Interviewer: What chemical problem does this site pose?

Designer: The target, an mRNA interferase from the Terrabacteria group, sets aromatic rings and a proline among charged side chains. A nanobody has to cover the greasy patches while giving the polar groups partners to replace water. Structures and outcomes here are computed, not measured, and reflect how a prediction model rates each interface.

Interviewer: The target sequence is: MTDDAPSLQRGAIVWVDLDPTAGREQRGTRPALVVSSTDYLSSVRDLAIVVPLTSVDRRWPHHVLVEGERTGLARSSFAMTEQPRTISTTRIARRTGTAGTDTMRHVDQWLRDFLGRGRERL

The starting nanobody, numbered sequentially along its chain, is: EVQLVESGGGVVQPGGSLRLSCAASGFTVSDVVMAWYRQAAGIERELIASISKSGFKSYVDSVKGRFTISRDNSENTMYLQMNSLRAEDTGLYYCARAGRRNPGQLYWGQGTLVTVSS

Predicted structure:
Amino acid sequence: MTDDAPSLQRGAIVWVDLDPTAGREQRGTRPALVVSSTDYLSSVRDLAIVVPLTSVDRRWPHHVLVEGERTGLARSSFAMTEQPRTISTTRIARRTGTAGTDTMRHVDQWLRDFLGRGRERL
Amino acid sequence: EVQLVESGGGVVQPGGSLRLSCAASGFTVSDVVMAWYRQAAGIERELIASISKSGFKSYVDSVKGRFTISRDNSENTMYLQMNSLRAEDTGLYYCARAGRRNPGQLYWGQGTLVTVSS
Repeated sequence: MTDDAPSLQRGAIVWVDLDPTAGREQRGTRPALVVSSTDYLSSVRDLAIVVPLTSVDRRWPHHVLVEGERTGLARSSFAMTEQPRTISTTRIARRTGTAGTDTMRHVDQWLRDFLGRGRERL
Repeated sequence: EVQLVESGGGVVQPGGSLRLSCAASGFTVSDVVMAWYRQAAGIERELIASISKSGFKSYVDSVKGRFTISRDNSENTMYLQMNSLRAEDTGLYYCARAGRRNPGQLYWGQGTLVTVSS
């Protein structure tokens, strides 16, 4: 393995080309939050699991306001935790910042709820 | 049939307390995301507190430390304990549940009115 993972880490805020034909920020890049672990990123270096961000406040419980000292976001942004996606890291156009630990804890709790890992008493 | 019935609203002085209840039928309150919303006159309903299926609680900053969301599975009821009430807390309070298959779809109660005035 000659290529170490870039400085991509859990909690990174990145801009991602989610349209296969787009390569420009004005048409195809969207902010997203990296939720895959450092171990995942190191082991599966071509992939990252992200949650897309939106500037639209839909007032839904599972849309988590992204906060932190250095997010690099110009507007209030919300992590749409119901839409986790695996992307190729080649689709990451740039990294602008990092979400705070409280934001990541909230995002993790919603992801856990959606992925069904909780103990359901049935 | 899914039903949500709020109760516990009323008139209270600033600094006072109220406890809202949301009695649920047609589903189990711990099986879905549930939330409290508030609507002041002329404003869209705003999310103020939520509780996830696993019991994770979240609050908007304006109520954090003053309001507590909870649920009681034996009564199939969600609660909102509201302490240190302020005039700006006045509004119609709704309980809501997320759809089981579509968490962006919300089901609403009729609302209960809270008035904070001296």

How do they meet?

Designer: The binder's framework lies against target Arg59 and Pro61. Its CDR2 loop meets the target helix bearing Trp110 and Asp113, and CDR3 reaches target His62 and Phe114. Each mutant is made from, and compared with, the best design so far, the incumbent.

Interviewer: What happens when binder lysine 53 goes to glutamate and arginine 100 to valine?

Designer: Lys53 rests against target Asp113 and hydrogen-bonds to it through its backbone, while Arg100 has no steady partner. The mutant scores far below the start, with no reliable pose. Repulsion between neighbouring acids may contribute, but the two mutations cannot be separated here.

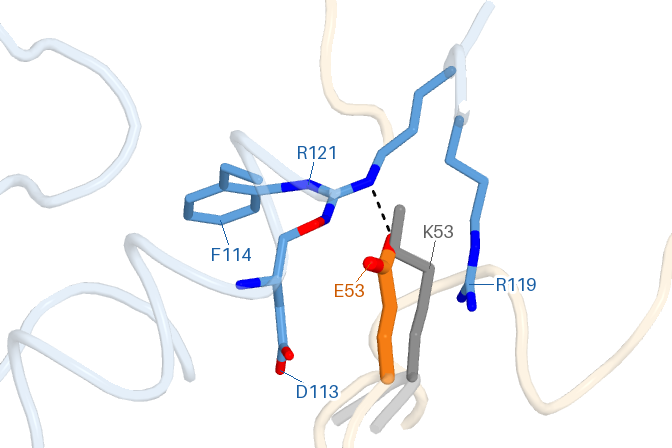
Lysine 53 to glutamate, with the old side chain gray, the new one orange, and target Asp113, Phe114, Arg119 and Arg121 blue. Only one of the repeated predictions is pictured each time, with dashes for its possible hydrogen bonds; the text goes by what most predictions agree on, which may be fewer bonds.

Interviewer: And phenylalanine 56 to arginine, with leucine 106 to glycine?

Designer: Phe56 lies against target His106 and Gln109, and binder Leu106 grazes target Trp60. This pair scores far below the incumbent and cannot be placed confidently. Losing two hydrophobic side chains is a plausible cause.

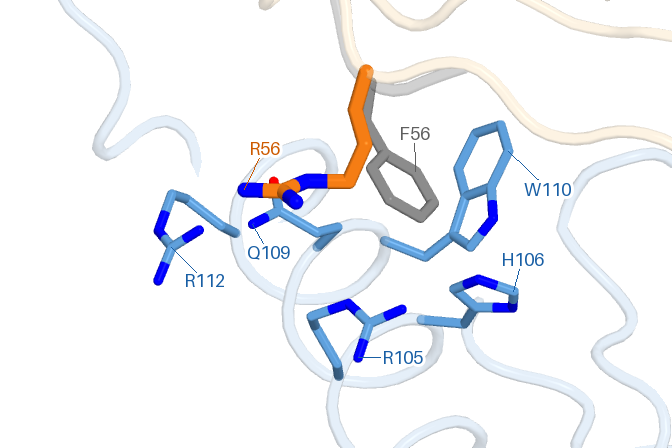
Phenylalanine 56 to arginine, overlaid on the earlier pose near target His106, Gln109 and Trp110.

Interviewer: What if leucine 106 to glycine comes with glycine 104 to valine?

Designer: Both original residues brush target Trp60, and Gly104 also skims target His62. The result falls far below the incumbent, its pose uncertain. Glycine permits backbone angles that other residues resist, so moving it may reshape CDR3.

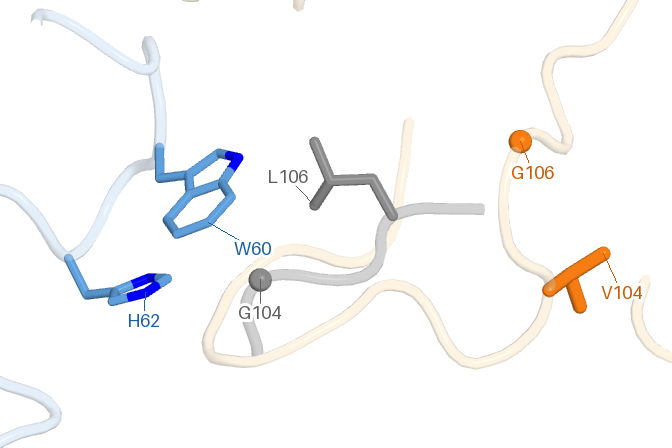
Glycine 104 to valine and leucine 106 to glycine, overlaid on the earlier pose beside target Trp60 and His62.

Interviewer: How about alanine 98 to valine?

Designer: Ala98, in CDR3, makes no consistent target contact. This mutant scores above the incumbent and replaces it. Val98 reaches target Pro61, while binder Pro103 gains contact with target Glu82 and binder Leu106 settles onto target Trp60. The added methyl groups probably fill a gap beside the proline ring.

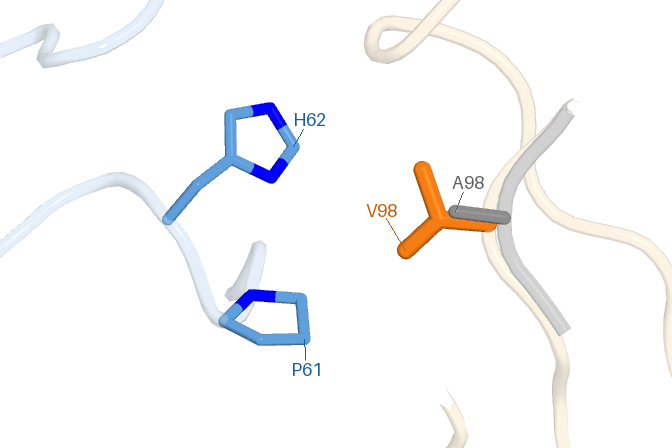
Alanine 98 to valine, with target Pro61 and His62.

Interviewer: What about lysine 53 to glutamine and serine 54 to valine?

Designer: Both CDR2 residues hydrogen-bond to target Asp113, and Lys53 now bonds to its backbone too. The mutant lands far below the incumbent, without a dependable pose. Valine has no hydroxyl to offer the carboxylate, which may matter, though the glutamine could share the blame.

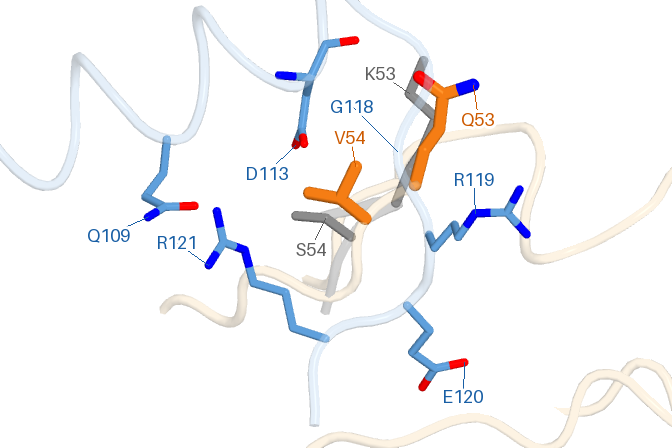
Lysine 53 to glutamine and serine 54 to valine, near target Gln109, Asp113 and Arg119.

Interviewer: And proline 103 to asparagine?

Designer: Pro103 touches target His62 and Glu82, and its backbone hydrogen-bonds to that histidine. This mutation alone scores far below the incumbent. No trustworthy pose emerges, but proline's ring likely supplies both packing surface and a restraint on CDR3 that asparagine lacks.

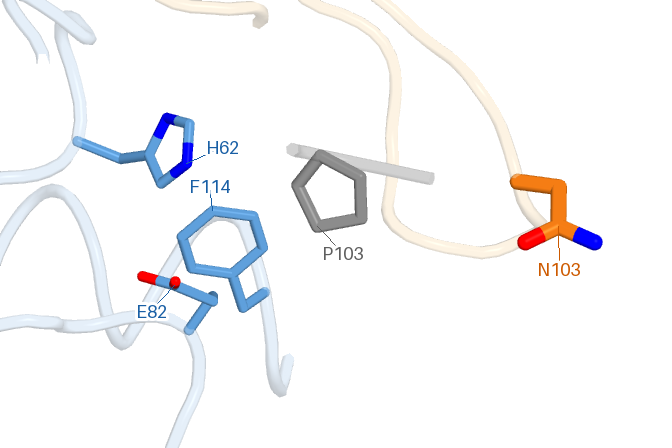
Proline 103 to asparagine, overlaid on the earlier pose with target His62, Glu82 and Phe114.

Interviewer: What comes of arginine 100 to histidine with leucine 106 to phenylalanine?

Designer: Arg100 still lacks a steady partner, and Leu106 rests on target Trp60. The pair scores above the incumbent, so both carry forward. His100 meets target Phe114, Phe106 stays against Trp60, and binder Phe56 gains target Trp110. Meanwhile, binder Val33 loses its packing with target Pro61, as does binder Pro103 with target His62 and Glu82. Contacts between rings may outweigh those losses, though neither mutation can take sole credit.

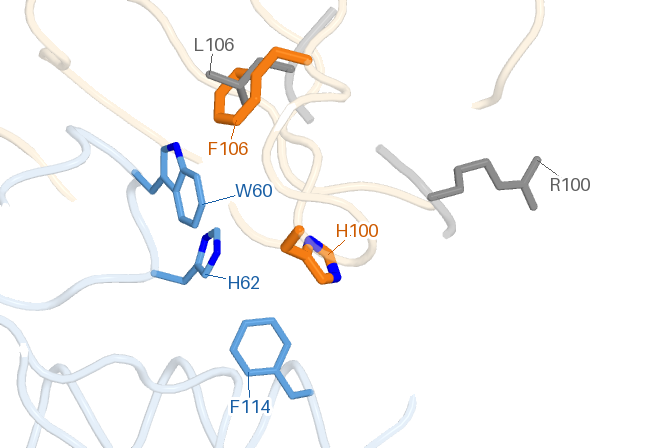
Arginine 100 to histidine and leucine 106 to phenylalanine near target Trp60, His62 and Phe114, with the old binder overlaid on the new pose.

Interviewer: What does lysine 53 to glutamate do by itself?

Designer: Lys53 has its backbone hydrogen bond and packing with target Asp113. The mutant scores below the incumbent. Glu53 keeps the bond but loses the packing, although binder Val33 regains target Pro61. A backbone bond can survive a side-chain swap, but the new acid probably shies away from the aspartate.

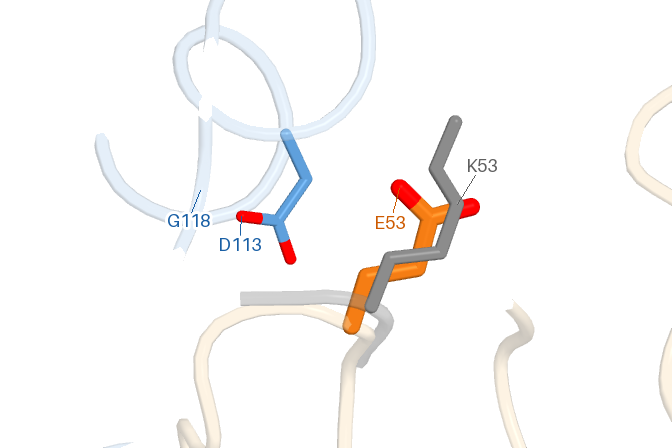
Lysine 53 to glutamate, with target Asp113 and Gly118.

Interviewer: And serine 52 to arginine, together with serine 54 to arginine?

Designer: Both serines hydrogen-bond to target Asp113, and Ser52 also sits against target Trp110. This one comes in far below the incumbent, with no convincing placement. Although their charge complements aspartate, the arginines are probably too long for the space the serines occupy.

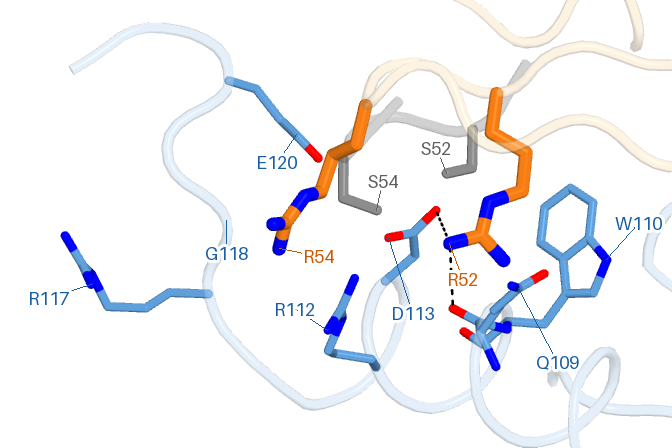
Serines 52 and 54 to arginine, near target Gln109, Trp110, Arg112 and Asp113.

Interviewer: How does serine 54 to valine fare with phenylalanine 56 to glycine?

Designer: Ser54 bonds to target Asp113 through both backbone and side chain, while Phe56 covers target His106, Gln109 and Trp110. The mutant scores far below the incumbent, and its pose is unresolved. Removing a hydroxyl and a ring together presumably strips away much of CDR2's hold on the helix.

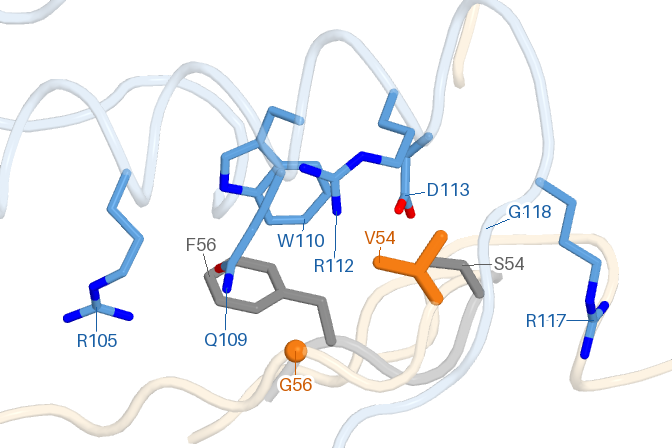
Serine 54 to valine and phenylalanine 56 to glycine, near target Gln109, Trp110 and Asp113.

Interviewer: What about phenylalanine 56 to tyrosine and phenylalanine 106 to leucine?

Designer: Phe56 covers that same helical patch, and Phe106 leans on target Trp60. Together the mutations score below the incumbent. Tyr56 keeps target Gln109 and Trp110 but loses target His106, Leu106 only grazes Trp60, and binder Val33 recovers target Pro61. Thinner packing at either mutated position could explain the drop.

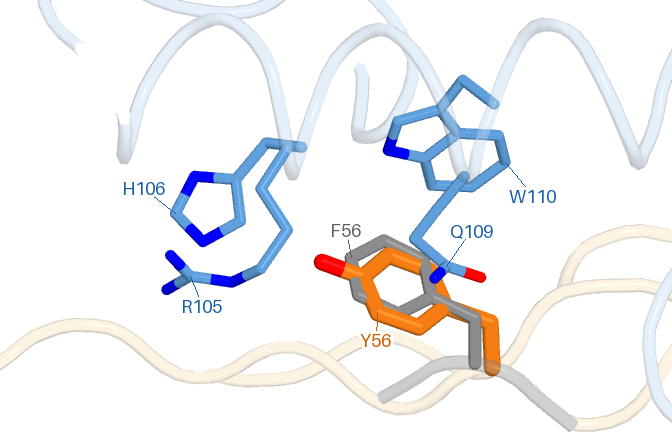
Phenylalanine 56 to tyrosine, with target Arg105, His106, Gln109 and Trp110.

Interviewer: Suppose serine 50 goes to tyrosine and serine 52 to phenylalanine?

Designer: Ser50 touches target Pro61, and Ser52 sits against target Trp110 and Asp113. The outcome is far below the incumbent, with no secure pose. Large rings may crowd these close contacts, and phenylalanine cannot replace the serine's hydrogen bond.

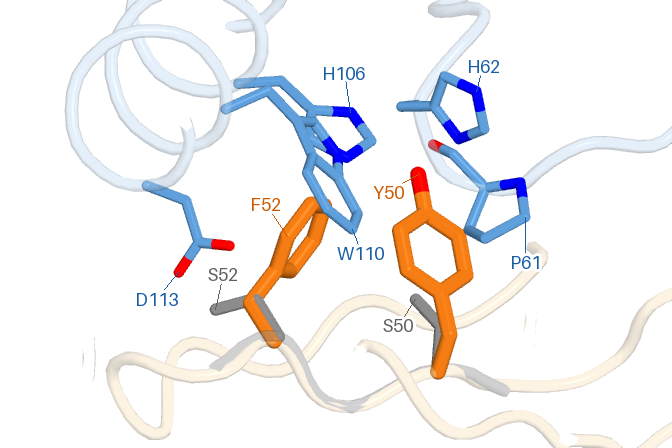
Serine 50 to tyrosine and serine 52 to phenylalanine, overlaid on the earlier pose near target Pro61, Trp110 and Asp113.

Interviewer: And serine 50 to glutamine with phenylalanine 56 to leucine?

Designer: Ser50 adjoins target Pro61, while Phe56 spans target His106, Gln109 and Trp110. This mutant also scores far below the incumbent. Without a reliable pose, contacts cannot say why, but glutamine may be too bulky, or leucine a poor substitute for a flat ring.

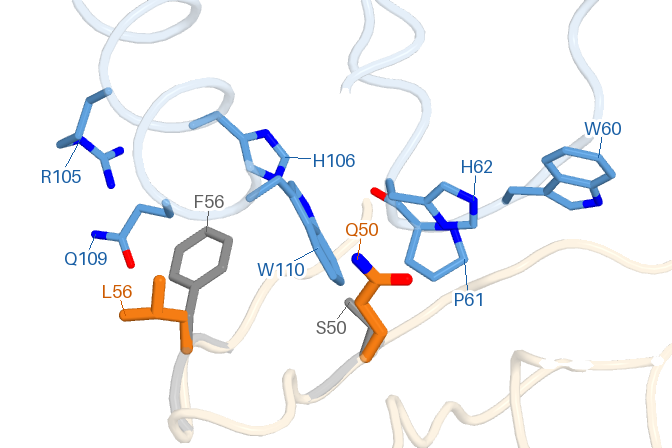
Serine 50 to glutamine and phenylalanine 56 to leucine, overlaid on the earlier pose near target Pro61, His106 and Trp110.

Interviewer: What happens with aspartate 31 to glutamate?

Designer: In the incumbent, Asp31 of CDR1 forms a salt bridge with target Arg119. The mutant scores about level, so the incumbent stays. Glu31 finds no steady partner, suggesting that the bridge adds little to predicted binding.

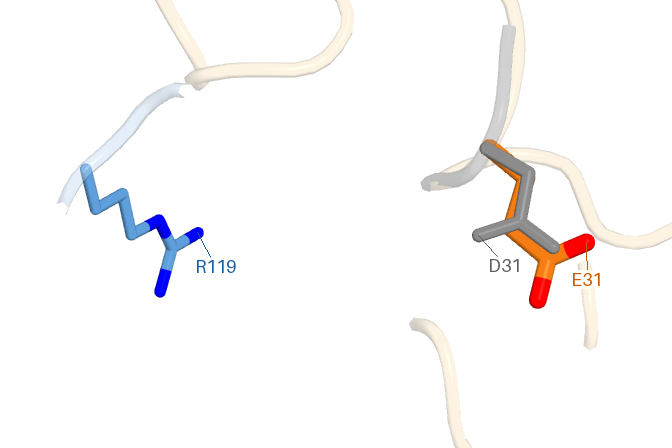
Aspartate 31 to glutamate, with target Arg119.

Interviewer: And aspartate 31 to glutamate combined with histidine 100 to valine?

Designer: Asp31 has that salt bridge, and His100 lies against target Phe114. This mutant scores above the incumbent and takes its place. Glu31 again lacks a partner, but Val100 keeps Phe114, adds packing with target Glu82, and hydrogen-bonds through its backbone to target His62. Since Glu31 alone changes little, valine is the likely source of the gain, perhaps because its compact, branched shape seats the loop closer.

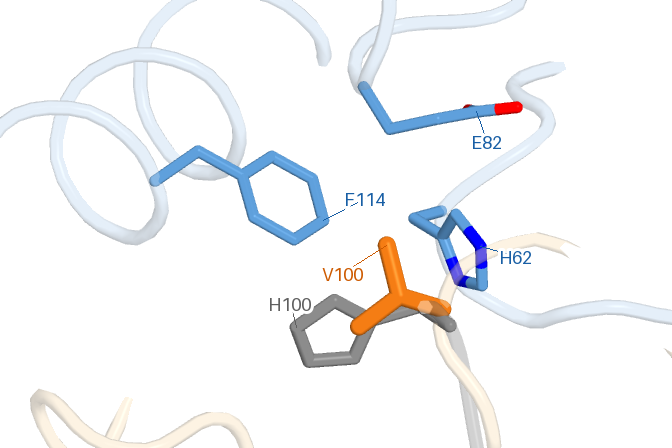
Histidine 100 to valine, with target His62, Glu82 and Phe114.

Interviewer: How about serine 52 to leucine with phenylalanine 106 to valine?

Designer: Ser52 touches target Trp110 and bonds to target Asp113, while Phe106 rests on target Trp60. The pair falls far below the incumbent, with no clear pose. A lost hydroxyl, crowding in CDR2 or a shorter reach from CDR3 could each contribute.

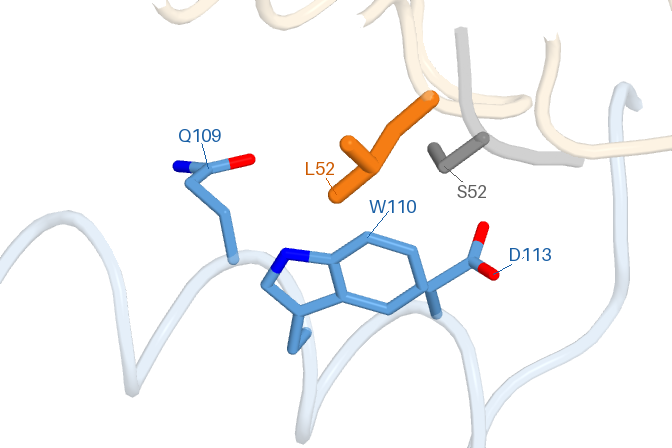
Serine 52 to leucine, with target Gln109, Trp110 and Asp113.

Interviewer: Which design comes out best overall?

Designer: The one carrying aspartate 31 to glutamate, alanine 98 to valine, arginine 100 to valine and leucine 106 to phenylalanine. It scores far above the start, though its predicted interface is only moderately confident. Its sequence is: EVQLVESGGGVVQPGGSLRLSCAASGFTVSEVVMAWYRQAAGIERELIASISKSGFKSYVDSVKGRFTISRDNSENTMYLQMNSLRAEDTGLYYCARVGVRNPGQFYWGQGTLVTVSS

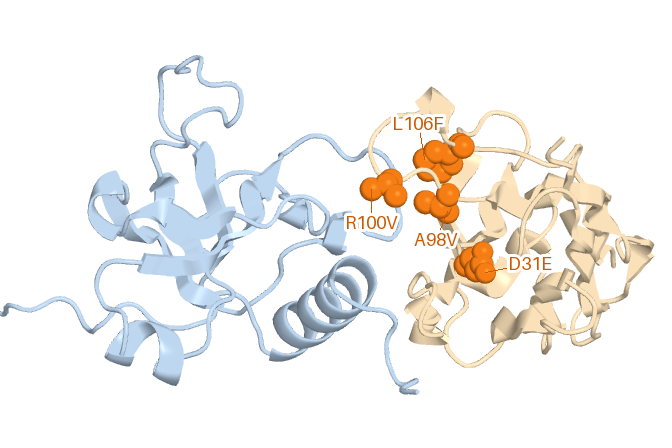
The final complex, with the target pale blue, the binder pale orange, and side chains that differ from the start as orange spheres.

Interviewer: So what does this target want from a binder?

Designer: The predictions favor small hydroxyl side chains at binder positions 52 and 54 for target Asp113, with Lys53 alongside and Phe56 across the helix. In CDR3, they favor Val98 against target Pro61, Val100 against target Glu82 and Phe114, and Pro103 and Phe106 on target Trp60. Binder Tyr37 and Glu44 hold target Arg59, though no mutant tests them.

They argue against an acid at binder position 53 and against giving up Pro103. Bulk at positions 50, 52 and 54, replacing Phe56, and shrinking binder residue 106 also look unfavorable, although that evidence comes from paired mutations. Overall, they favor preserving CDR2's close polar fit while adding modest hydrophobic packing in CDR3.